# Mutating a nanobody against a Spo0A C-terminal domain-containing protein

The starting design was a nanobody seated against helices of its target, a sporulation initiation factor Spo0A C-terminal domain-containing protein. All structures and binding effects described here were computed, not measured.

Target sequence: MSMMSIYQKIAEAHGVSAEEVKKDMQAAIDHAYKSKHKSGIEKAYLNSVPRKGEIPTPEEFIVYAVRQMKKDS

Starting nanobody, numbered sequentially: EVQLVESGGGVVQPGGSLRLSCVASRIDSGLDVIAWYRQTPGNQRDWLATILFGVIPLYADSVKGRFTVSRDNAKNTVYLQMNSLRPEDTALYYCRDYRQGYWGQGTLVTVSS

Co-folded model of the target and the binder:
């Protein structure tokens, strides 16, 4: 399933545009990465997310999160 | 540091329903990765469902269509709605944010006639 499909599904459920969903998800990621109150465990997790820029895109974060959940199984 | 506490387990008959709760000590940035797992004795924990960003549900194939994960931001609570329960769903159920280094005590679900 593509990231656009994910955004569109959420957008339909919440009555907003897919672009607004993408923006809101990126804003949540930005906030977490810029937070000054991260624990060492949280900081290590966020630093491990593969990304091209300084802060990951929603796709980059979701791919990593899903991978980590499956490793815990 | 986030702490998550599971509740809502109990005994139900096959075909029944049960809703589990996962209460977080706080909601941070909305970036929490809250996942449900279950474990039977002598086996590894199985991932079941995850809610990302409070809005993106993901499910293991074994529970797709029967379980629904959701989040109530007003109550710092994630729910796992379990329908059409089967005896093989009997297990200890956990919720966890992967960024935490420990597991809670879990909540026991028993599905038996």
């Amino acid at each position: 399933m593509s990231m656009m499909s994910i955004y569109q599904k959420i957008a339909e459920a919440h009555g907003v545009s897919a672009e607004e969903v993408k923006k809101d998800m990126q804003a949540a990621i930005d906030h977490a990465y810029k937070s000054k109150h991260k624990s060492g465990i949280e900081k290590a997790y966020l630093n491990s997310v593969p990304r091209k820029g300084e802060i990951p895109t929603p796709e980059e974060f979701i791919v990593y999160a899903v991978r980590q959940m499956k490793k815990d199984s | 540091e986030v702490q998550l506490v599971e509740s809502g387990g109990g005994v139900v008959q096959p075909g029944g329903s049960l809703r589990l709760s996962c209460v977080a000590s706080r909601i941070d940035s909305g970036l929490d990765v809250i996942a449900w797992y279950r474990q039977t004795p002598g086996n590894q924990r199985d991932w079941l469902a995850t809610i990302l960003f409070g809005v993106i549900p993901l499910y293991a194939d074994s529970v797709k269509g029967r379980f629904t994960v959701s989040r109530d931001n007003a109550k710092n609570t994630v729910y796992l709605q379990m329908n059409s329960l089967r005896p093989e769903d009997t297990a200890l159920y956990y919720c966890r944010d992967y960024r935490q280094g420990y597991w809670g005590q879990g909540t026991l679900v028993t599905v038996s006639s």

In CDR2, Leu52, Phe53, Val55 and Ile56 covered a hydrophobic target surface including Ile10, Met25, Phe61 and Ile62, with CDR1 alongside. CDR3 reached target Glu42 and Tyr45, and its Arg96 formed a salt bridge with target Asp72. Framework Tyr37 and Trp47 met the target's C-terminal end. Each candidate was built on the template, the best design so far.

## Leu31Phe + Gly101Asn

Leu31 in CDR1 lay against target Ile29, Ala32 and Phe61, while Gly101 in CDR3 grazed target Ile41. Predicted binding was reduced. The candidate could not be placed reliably, so contacts offered no explanation.

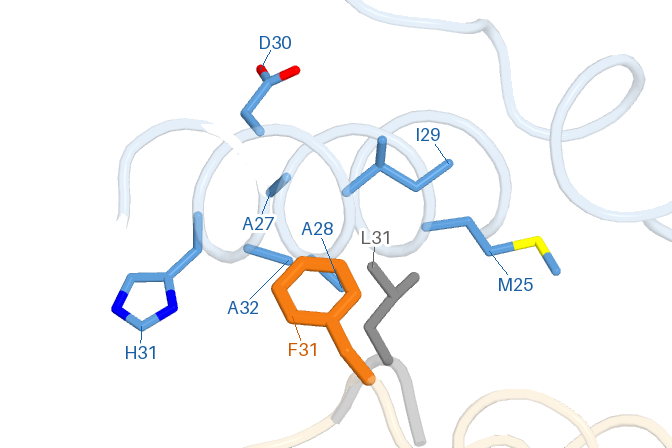
Leu31Phe overlaid on the template's pose near target Ile29 and Ala32, with the old side chain gray, the new orange and target residues blue. These views use one predicted model apiece and draw its polar contacts as dashes; a bond that most other predictions lack is treated as absent in the text.

## Thr50Ala + Leu58Met

In CDR2, Thr50 touched target Met69, and Leu58 brushed target Val66 and Met69. This candidate was predicted to bind more tightly and became the template. Ala50 kept its contact, and Met58 settled against target Val66, perhaps because flexible methionine fitted better than branched leucine.

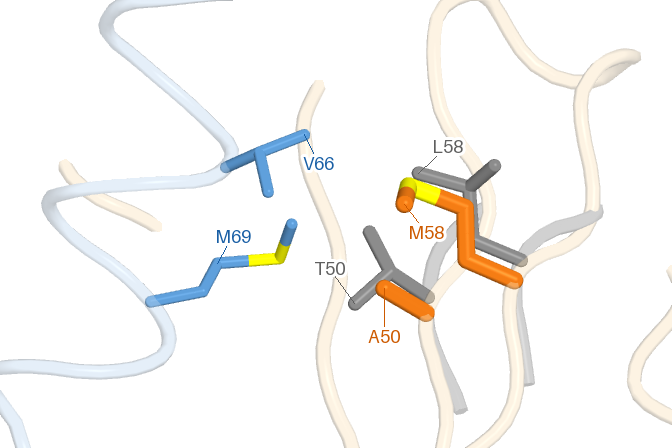
Thr50Ala + Leu58Met beside target Val66 and Met69.

## Leu31Arg + Tyr98Ile + Arg99Leu

Leu31 still had its original partners. In CDR3, Tyr98 met target Tyr45 and Leu46, and Arg99 met target Glu42. Predicted affinity rose, and all three mutations were kept. Arg31 touched target Ala28, Ile98 reached target Met69, and both Ile98 and Leu99 lay against target Tyr45. Aliphatic packing around that ring may have helped, though no mutation was isolated.

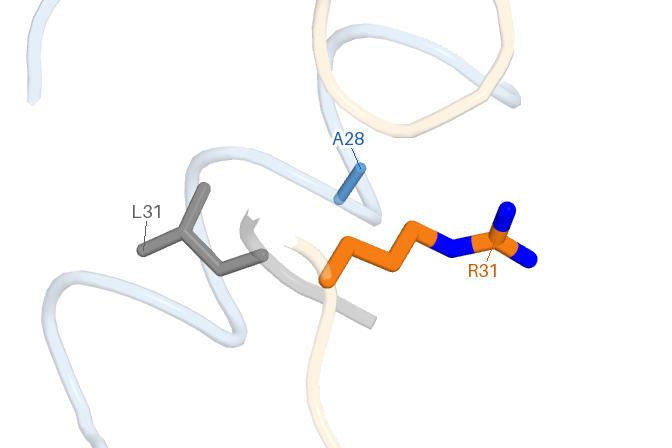
Leu31Arg near target Ala28, with the old binder overlaid on the new pose.

## Gly30Glu + Arg31His

In CDR1, Gly30 had no lasting partner, and Arg31 touched target Ala28. The candidate came out far behind in the prediction. Glu30 only grazed the target's His31, and the binder's new histidine found no stable contact. Losing glycine's flexibility may have strained the loop.

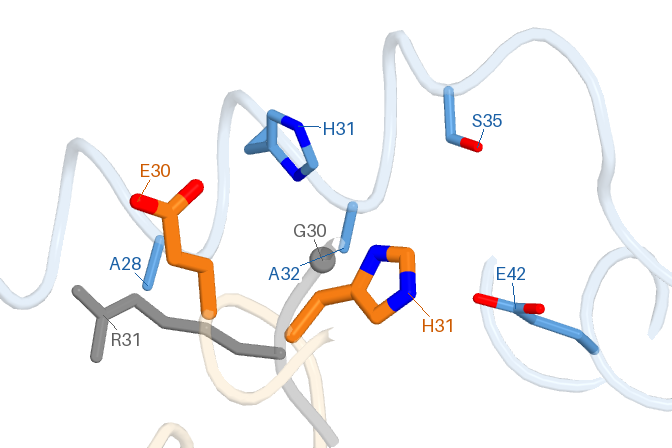
Gly30Glu + Arg31His near target Ala28, His31 and Ala32.

## Ile56Val + Arg96Lys + Gly101Arg

Ile56 sat among target Ile6, Tyr7, Ile10, Met25 and Ile62. Arg96 paired with target Asp72, and Gly101 skimmed target Ile41. Predicted affinity fell. Val56 retained target Ile10 and Met25, Lys96 preserved the salt bridge, and Arg101 leaned on target Ile41. These contacts did not single out a cause.

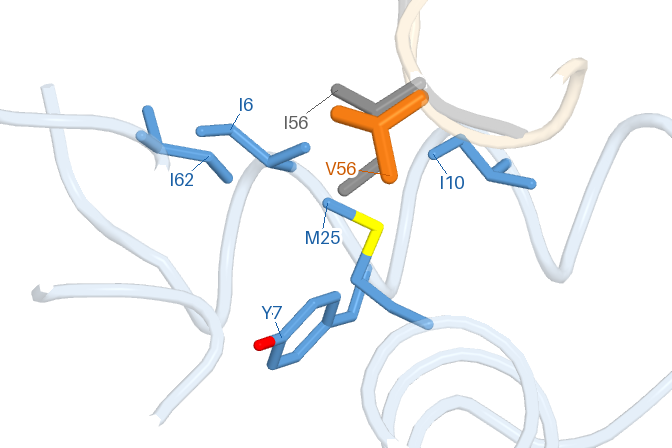
Ile56Val among target Ile6, Tyr7, Ile10, Met25 and Ile62.

## Ser29Tyr + Val55Pro

Ser29 in CDR1 had no regular partner, whereas Val55 rested on target Met25. The pair was predicted to bind much more weakly. Tyr29 gained nothing, Pro55 only brushed target Ile10 and His14, and binder Leu52 and Phe53 lost target Met25. Proline's constrained backbone may have distorted CDR2.

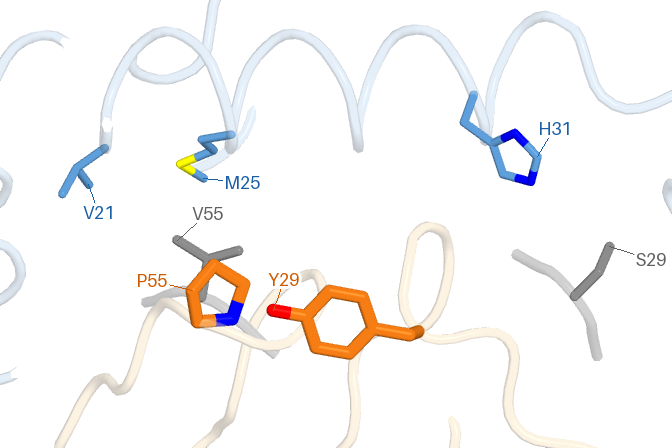
Ser29Tyr + Val55Pro with target Val21, Met25 and His31.

## Ile56Glu + Gly101Asn

Ile56 occupied the hydrophobic patch around target Ile10, and Gly101 bordered target Ile41. Predicted binding was greatly reduced. The binder shifted, leaving Glu56 just touching target Ile6 and Lys9, and Asn101 against target Tyr45. Burying a carboxylate among nonpolar side chains is costly, which probably disfavored the earlier pose.

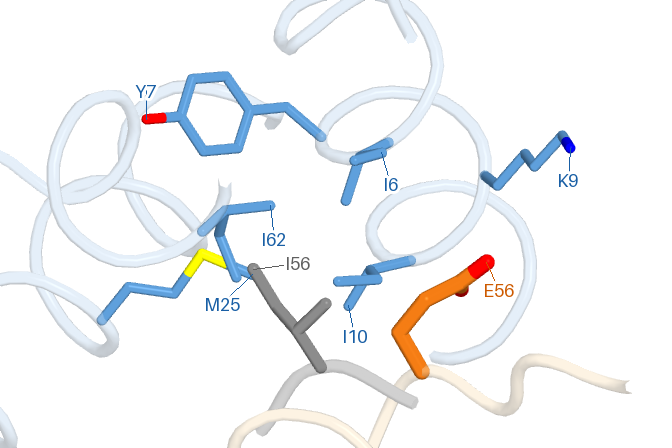
Ile56Glu near target Ile6, Lys9, Ile10 and Met25.

## Leu52Ile + Leu99Phe

Leu52 contacted target Met25, Phe61 and Ile62, and Leu99 contacted target Tyr45. Predicted affinity fell sharply. Phe99 spread over target Glu42, Tyr45 and Leu46, with a backbone hydrogen bond to target Ser39. However, Ile52 kept only target Phe61, and binder Phe53 and Val55 lost target Met25. The CDR2 losses apparently outweighed the CDR3 gains.

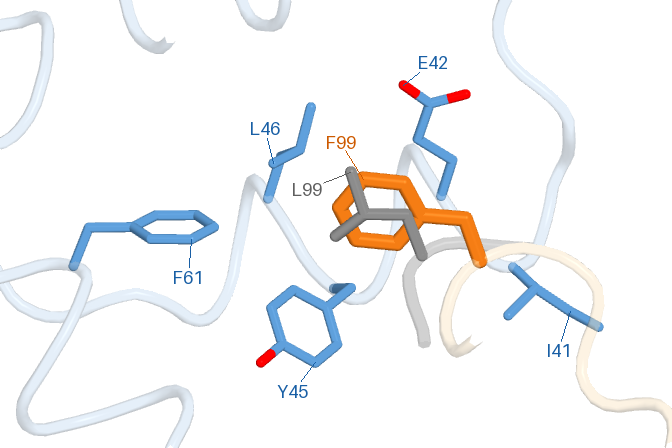
Leu99Phe beside target Glu42, Tyr45 and Leu46.

## Ile56Val

Ile56, still touching target Ile6, Tyr7, Ile10, Met25 and Ile62, was now mutated alone. Predicted binding improved, and Val56 entered the template. It held target Ile10, Met25 and Ile62, so a smaller hydrophobic side chain may have fitted more comfortably. This suggested that Arg96Lys, Gly101Arg or both had caused the earlier setback.

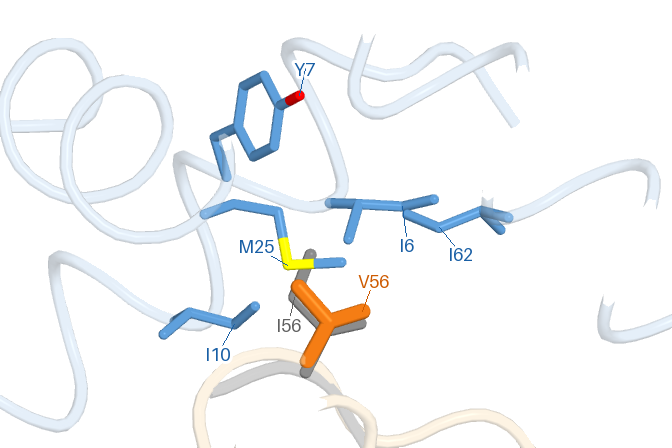
Ile56Val with target Ile10, Met25 and Ile62.

## Leu99Lys

Leu99 rested on target Tyr45. The candidate was predicted to bind far worse. Lys99 formed a salt bridge with target Glu42 and touched target Tyr45 and Leu46, but binder Trp47 and Leu52 lost contacts. The ion pair probably could not repay that lost packing and the cost of stripping water from lysine.

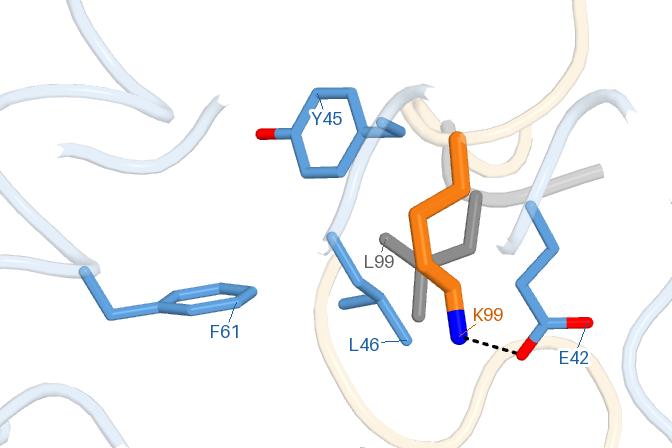
Leu99Lys near target Glu42, Tyr45 and Leu46.

## Leu52Arg + Phe53Tyr + Ile98Thr

Leu52 and Phe53 covered the surface around target Met25 and Phe61, while Ile98 touched target Tyr45 and Met69. Predicted affinity dropped steeply, and no dependable pose emerged. Arginine's charge in the hydrophobic center was a plausible cause, but was not tested separately.

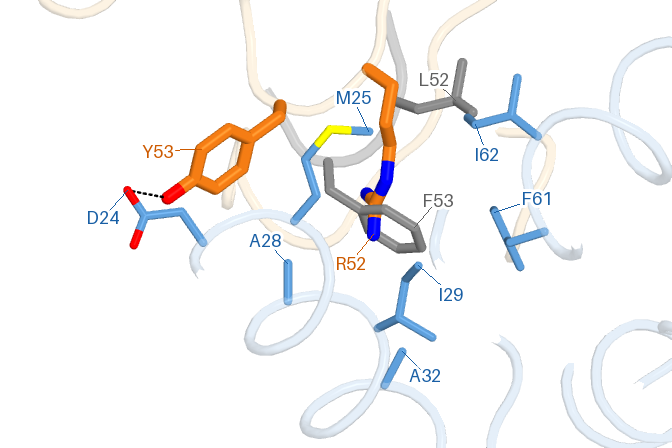
Leu52Arg + Phe53Tyr near target Met25, Ile29, Phe61 and Ile62.

## Arg31Lys + Pro57Lys + Gln100Arg

Arg31 now touched the target's His31, Pro57 in CDR2 met target Ile10, and Gln100 in CDR3 hydrogen-bonded to target Ser39 and Glu42. The prediction put this candidate far behind. Arg100 formed a salt bridge with target Glu42, but the binder moved, neither lysine found a steady partner, and Trp47 left target Val66 and Lys70. Lost packing may again have outweighed an ion pair.

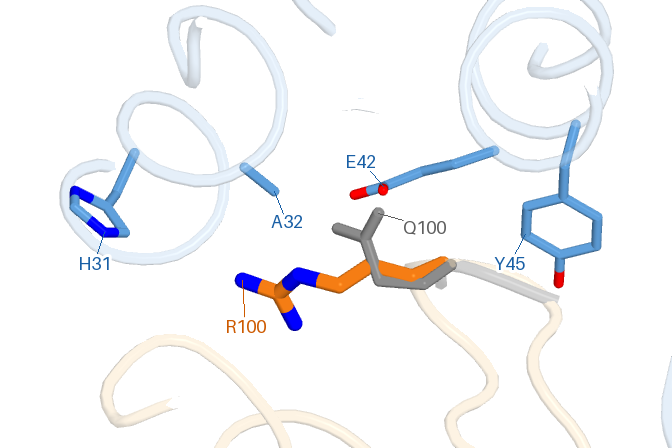
Gln100Arg near target Ala32 and Glu42, with the old binder overlaid on the new pose.

## Gly101Phe

Gly101 made only glancing contact with target Ile41. With phenylalanine, predicted binding was much weaker and the binder's placement uncertain. The loop may have lacked room for a rigid ring.

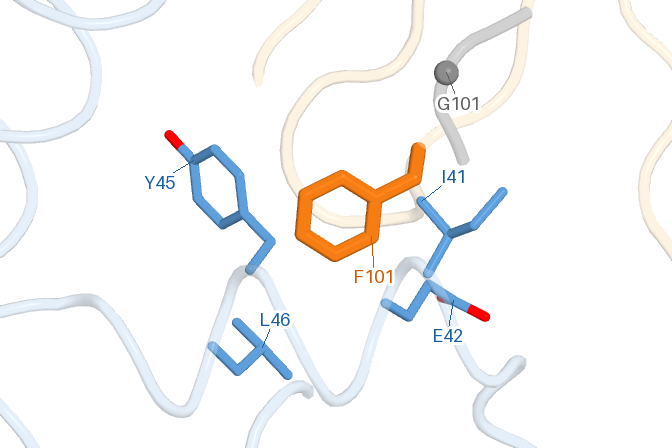
Gly101Phe near target Ile41, Glu42 and Tyr45.

## Val55Ile + Gln100Lys

Val55 lay on target Met25, and Gln100 hydrogen-bonded to target Ser39 and Glu42. The pair came out ahead in the prediction and was carried forward. Ile55 spanned target Asp24 and Met25, while Lys100 formed a salt bridge with target Glu42. Either broader packing or charge pairing could have helped, despite binder Asp32 approaching that same glutamate.

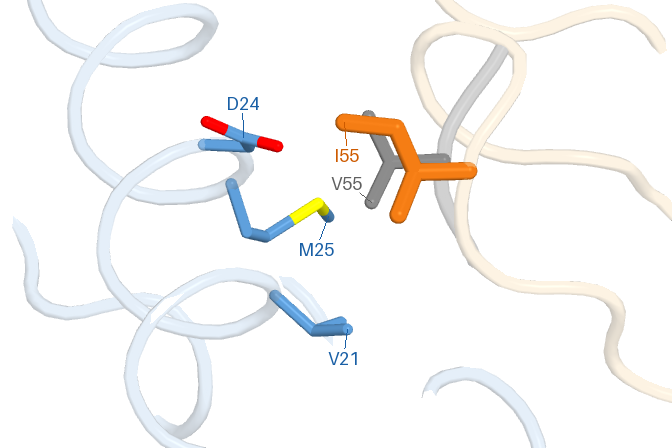
Val55Ile beside target Val21, Asp24 and Met25.

## Ile55Val + Val56Ala + Ile98Glu

Ile55 and Val56 together covered target Ile10, Asp24, Met25 and Ile62, while Ile98 met target Tyr45 and Met69. Predicted binding was severely reduced, with no trustworthy pose. Trimming CDR2 may have underfilled the hydrophobic patch, and glutamate may have suited its neighbors poorly.

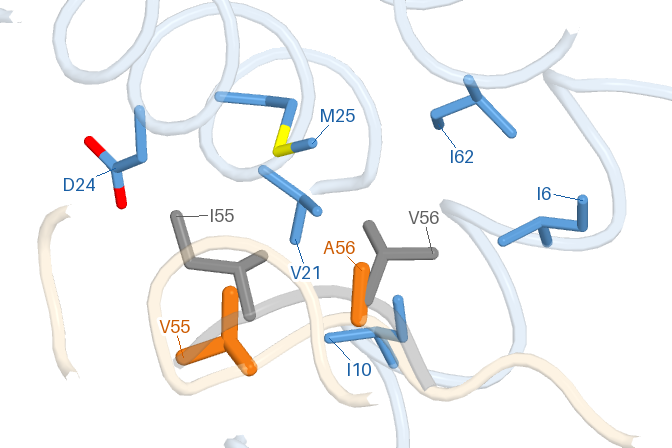
Ile55Val + Val56Ala overlaid on the template's pose near target Ile10, Met25 and Ile62.

## Ile55Val + Lys100Arg

Ile55 touched target Asp24 and Met25, and Lys100 paired with target Glu42. This candidate was predicted to bind much worse. Arg100 kept the salt bridge, but the pose changed and Val55 moved to target Ile10. Both candidates carrying Arg100 had shifted, hinting that its bulkier tip fitted poorly.

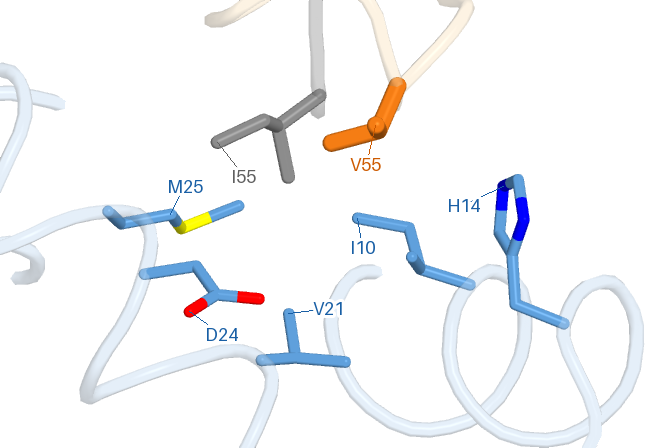
Ile55Val near target Ile10, Asp24 and Met25.

## Ile98Thr

Ile98 lay against target Tyr45 and Met69. Predicted binding was essentially unchanged, and the template stayed. Thr98 kept only the tyrosine, while binder Ala35 and Tyr37 picked up target Met69, possibly compensating.

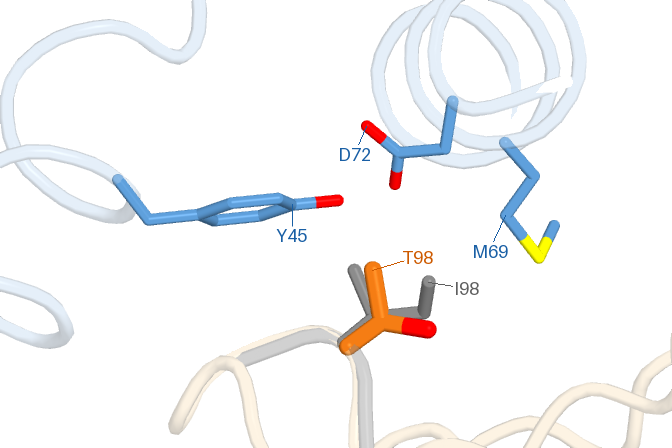
Ile98Thr with target Tyr45, Met69 and Asp72.

## Arg31Gly + Ile98Thr + Gly101Asp

By now Arg31 and Gly101 had no persistent partners, while Ile98 still met target Tyr45 and Met69. Predicted affinity rose, and the mutations were kept. Gly31 remained free, Thr98 touched target Tyr45, and Asp101 grazed target Ile41. Since Ile98Thr alone was neutral, the gain probably involved one or both other mutations, though their contacts did not explain it.

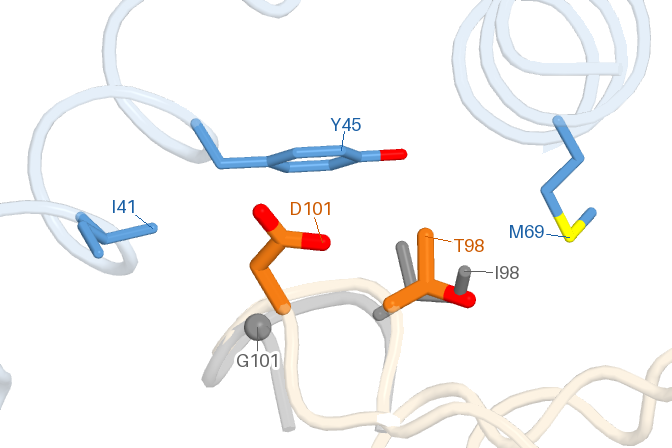
Ile98Thr + Gly101Asp near target Ile41, Tyr45 and Met69.

## Phe53Leu

Phe53 nestled against target Met25, Ala28, Ile29 and Phe61. The candidate was predicted to bind more weakly. Leu53 reached the same residues, but neighboring Leu52 and Ile55 lost contacts, suggesting that the ring helped seat the whole loop.

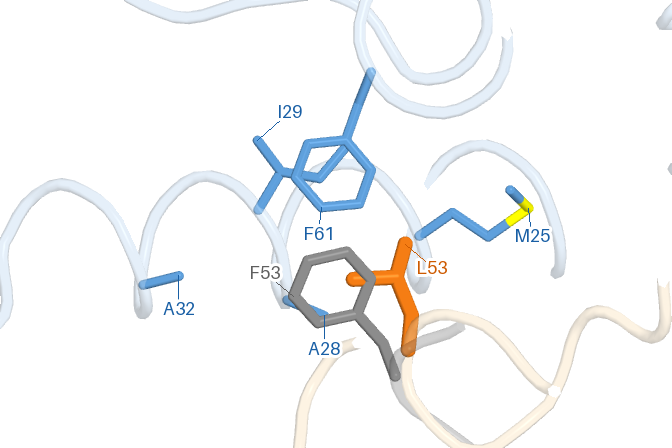
Phe53Leu among target Met25, Ala28, Ile29 and Phe61.

## The final design and what the target wants

The best design was the template left by Arg31Gly + Ile98Thr + Gly101Asp, and it was predicted to bind far more tightly than the start. Altogether it carried Leu31Gly + Thr50Ala + Val55Ile + Ile56Val + Leu58Met + Tyr98Thr + Arg99Leu + Gln100Lys + Gly101Asp.

Final sequence: EVQLVESGGGVVQPGGSLRLSCVASRIDSGGDVIAWYRQTPGNQRDWLAAILFGIVPMYADSVKGRFTVSRDNAKNTVYLQMNSLRPEDTALYYCRDTLKDYWGQGTLVTVSS

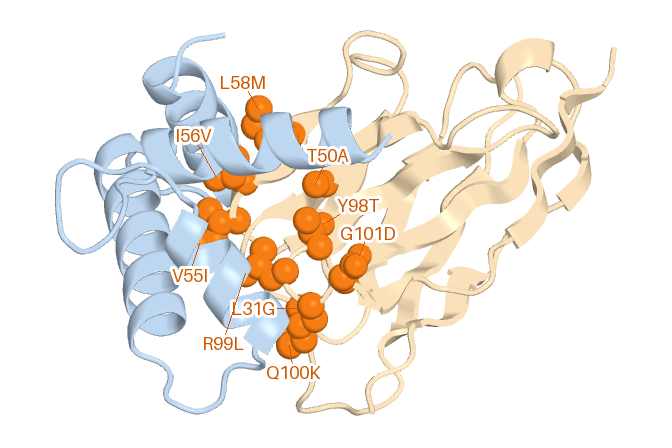
The final complex, with the target pale blue, the binder pale orange and side chains differing from the start as orange spheres.

The predictions favor a closely fitted hydrophobic CDR2. Binder Leu52, aromatic Phe53, Ile55 and compact Val56 surround target Met25, while Pro57 and Met58 extend the packing to target Ile10 and Val66. Framework Tyr37 and Trp47 hold the region around target Met69.

In CDR3, they favor threonine or isoleucine at 98 and leucine at 99 against target Tyr45, flanked by Arg96 and Lys100 near target Asp72 and Glu42, respectively. Binder position 31 needs no side chain.

They disfavor lysine at binder position 99 and phenylalanine at 101. Less certainly, because the evidence came from combined mutations, they also disfavor charge in CDR2 or at 98, proline at 55 and arginine at 100. Above all, they favor preserving the packing around target Met25 over adding contacts elsewhere.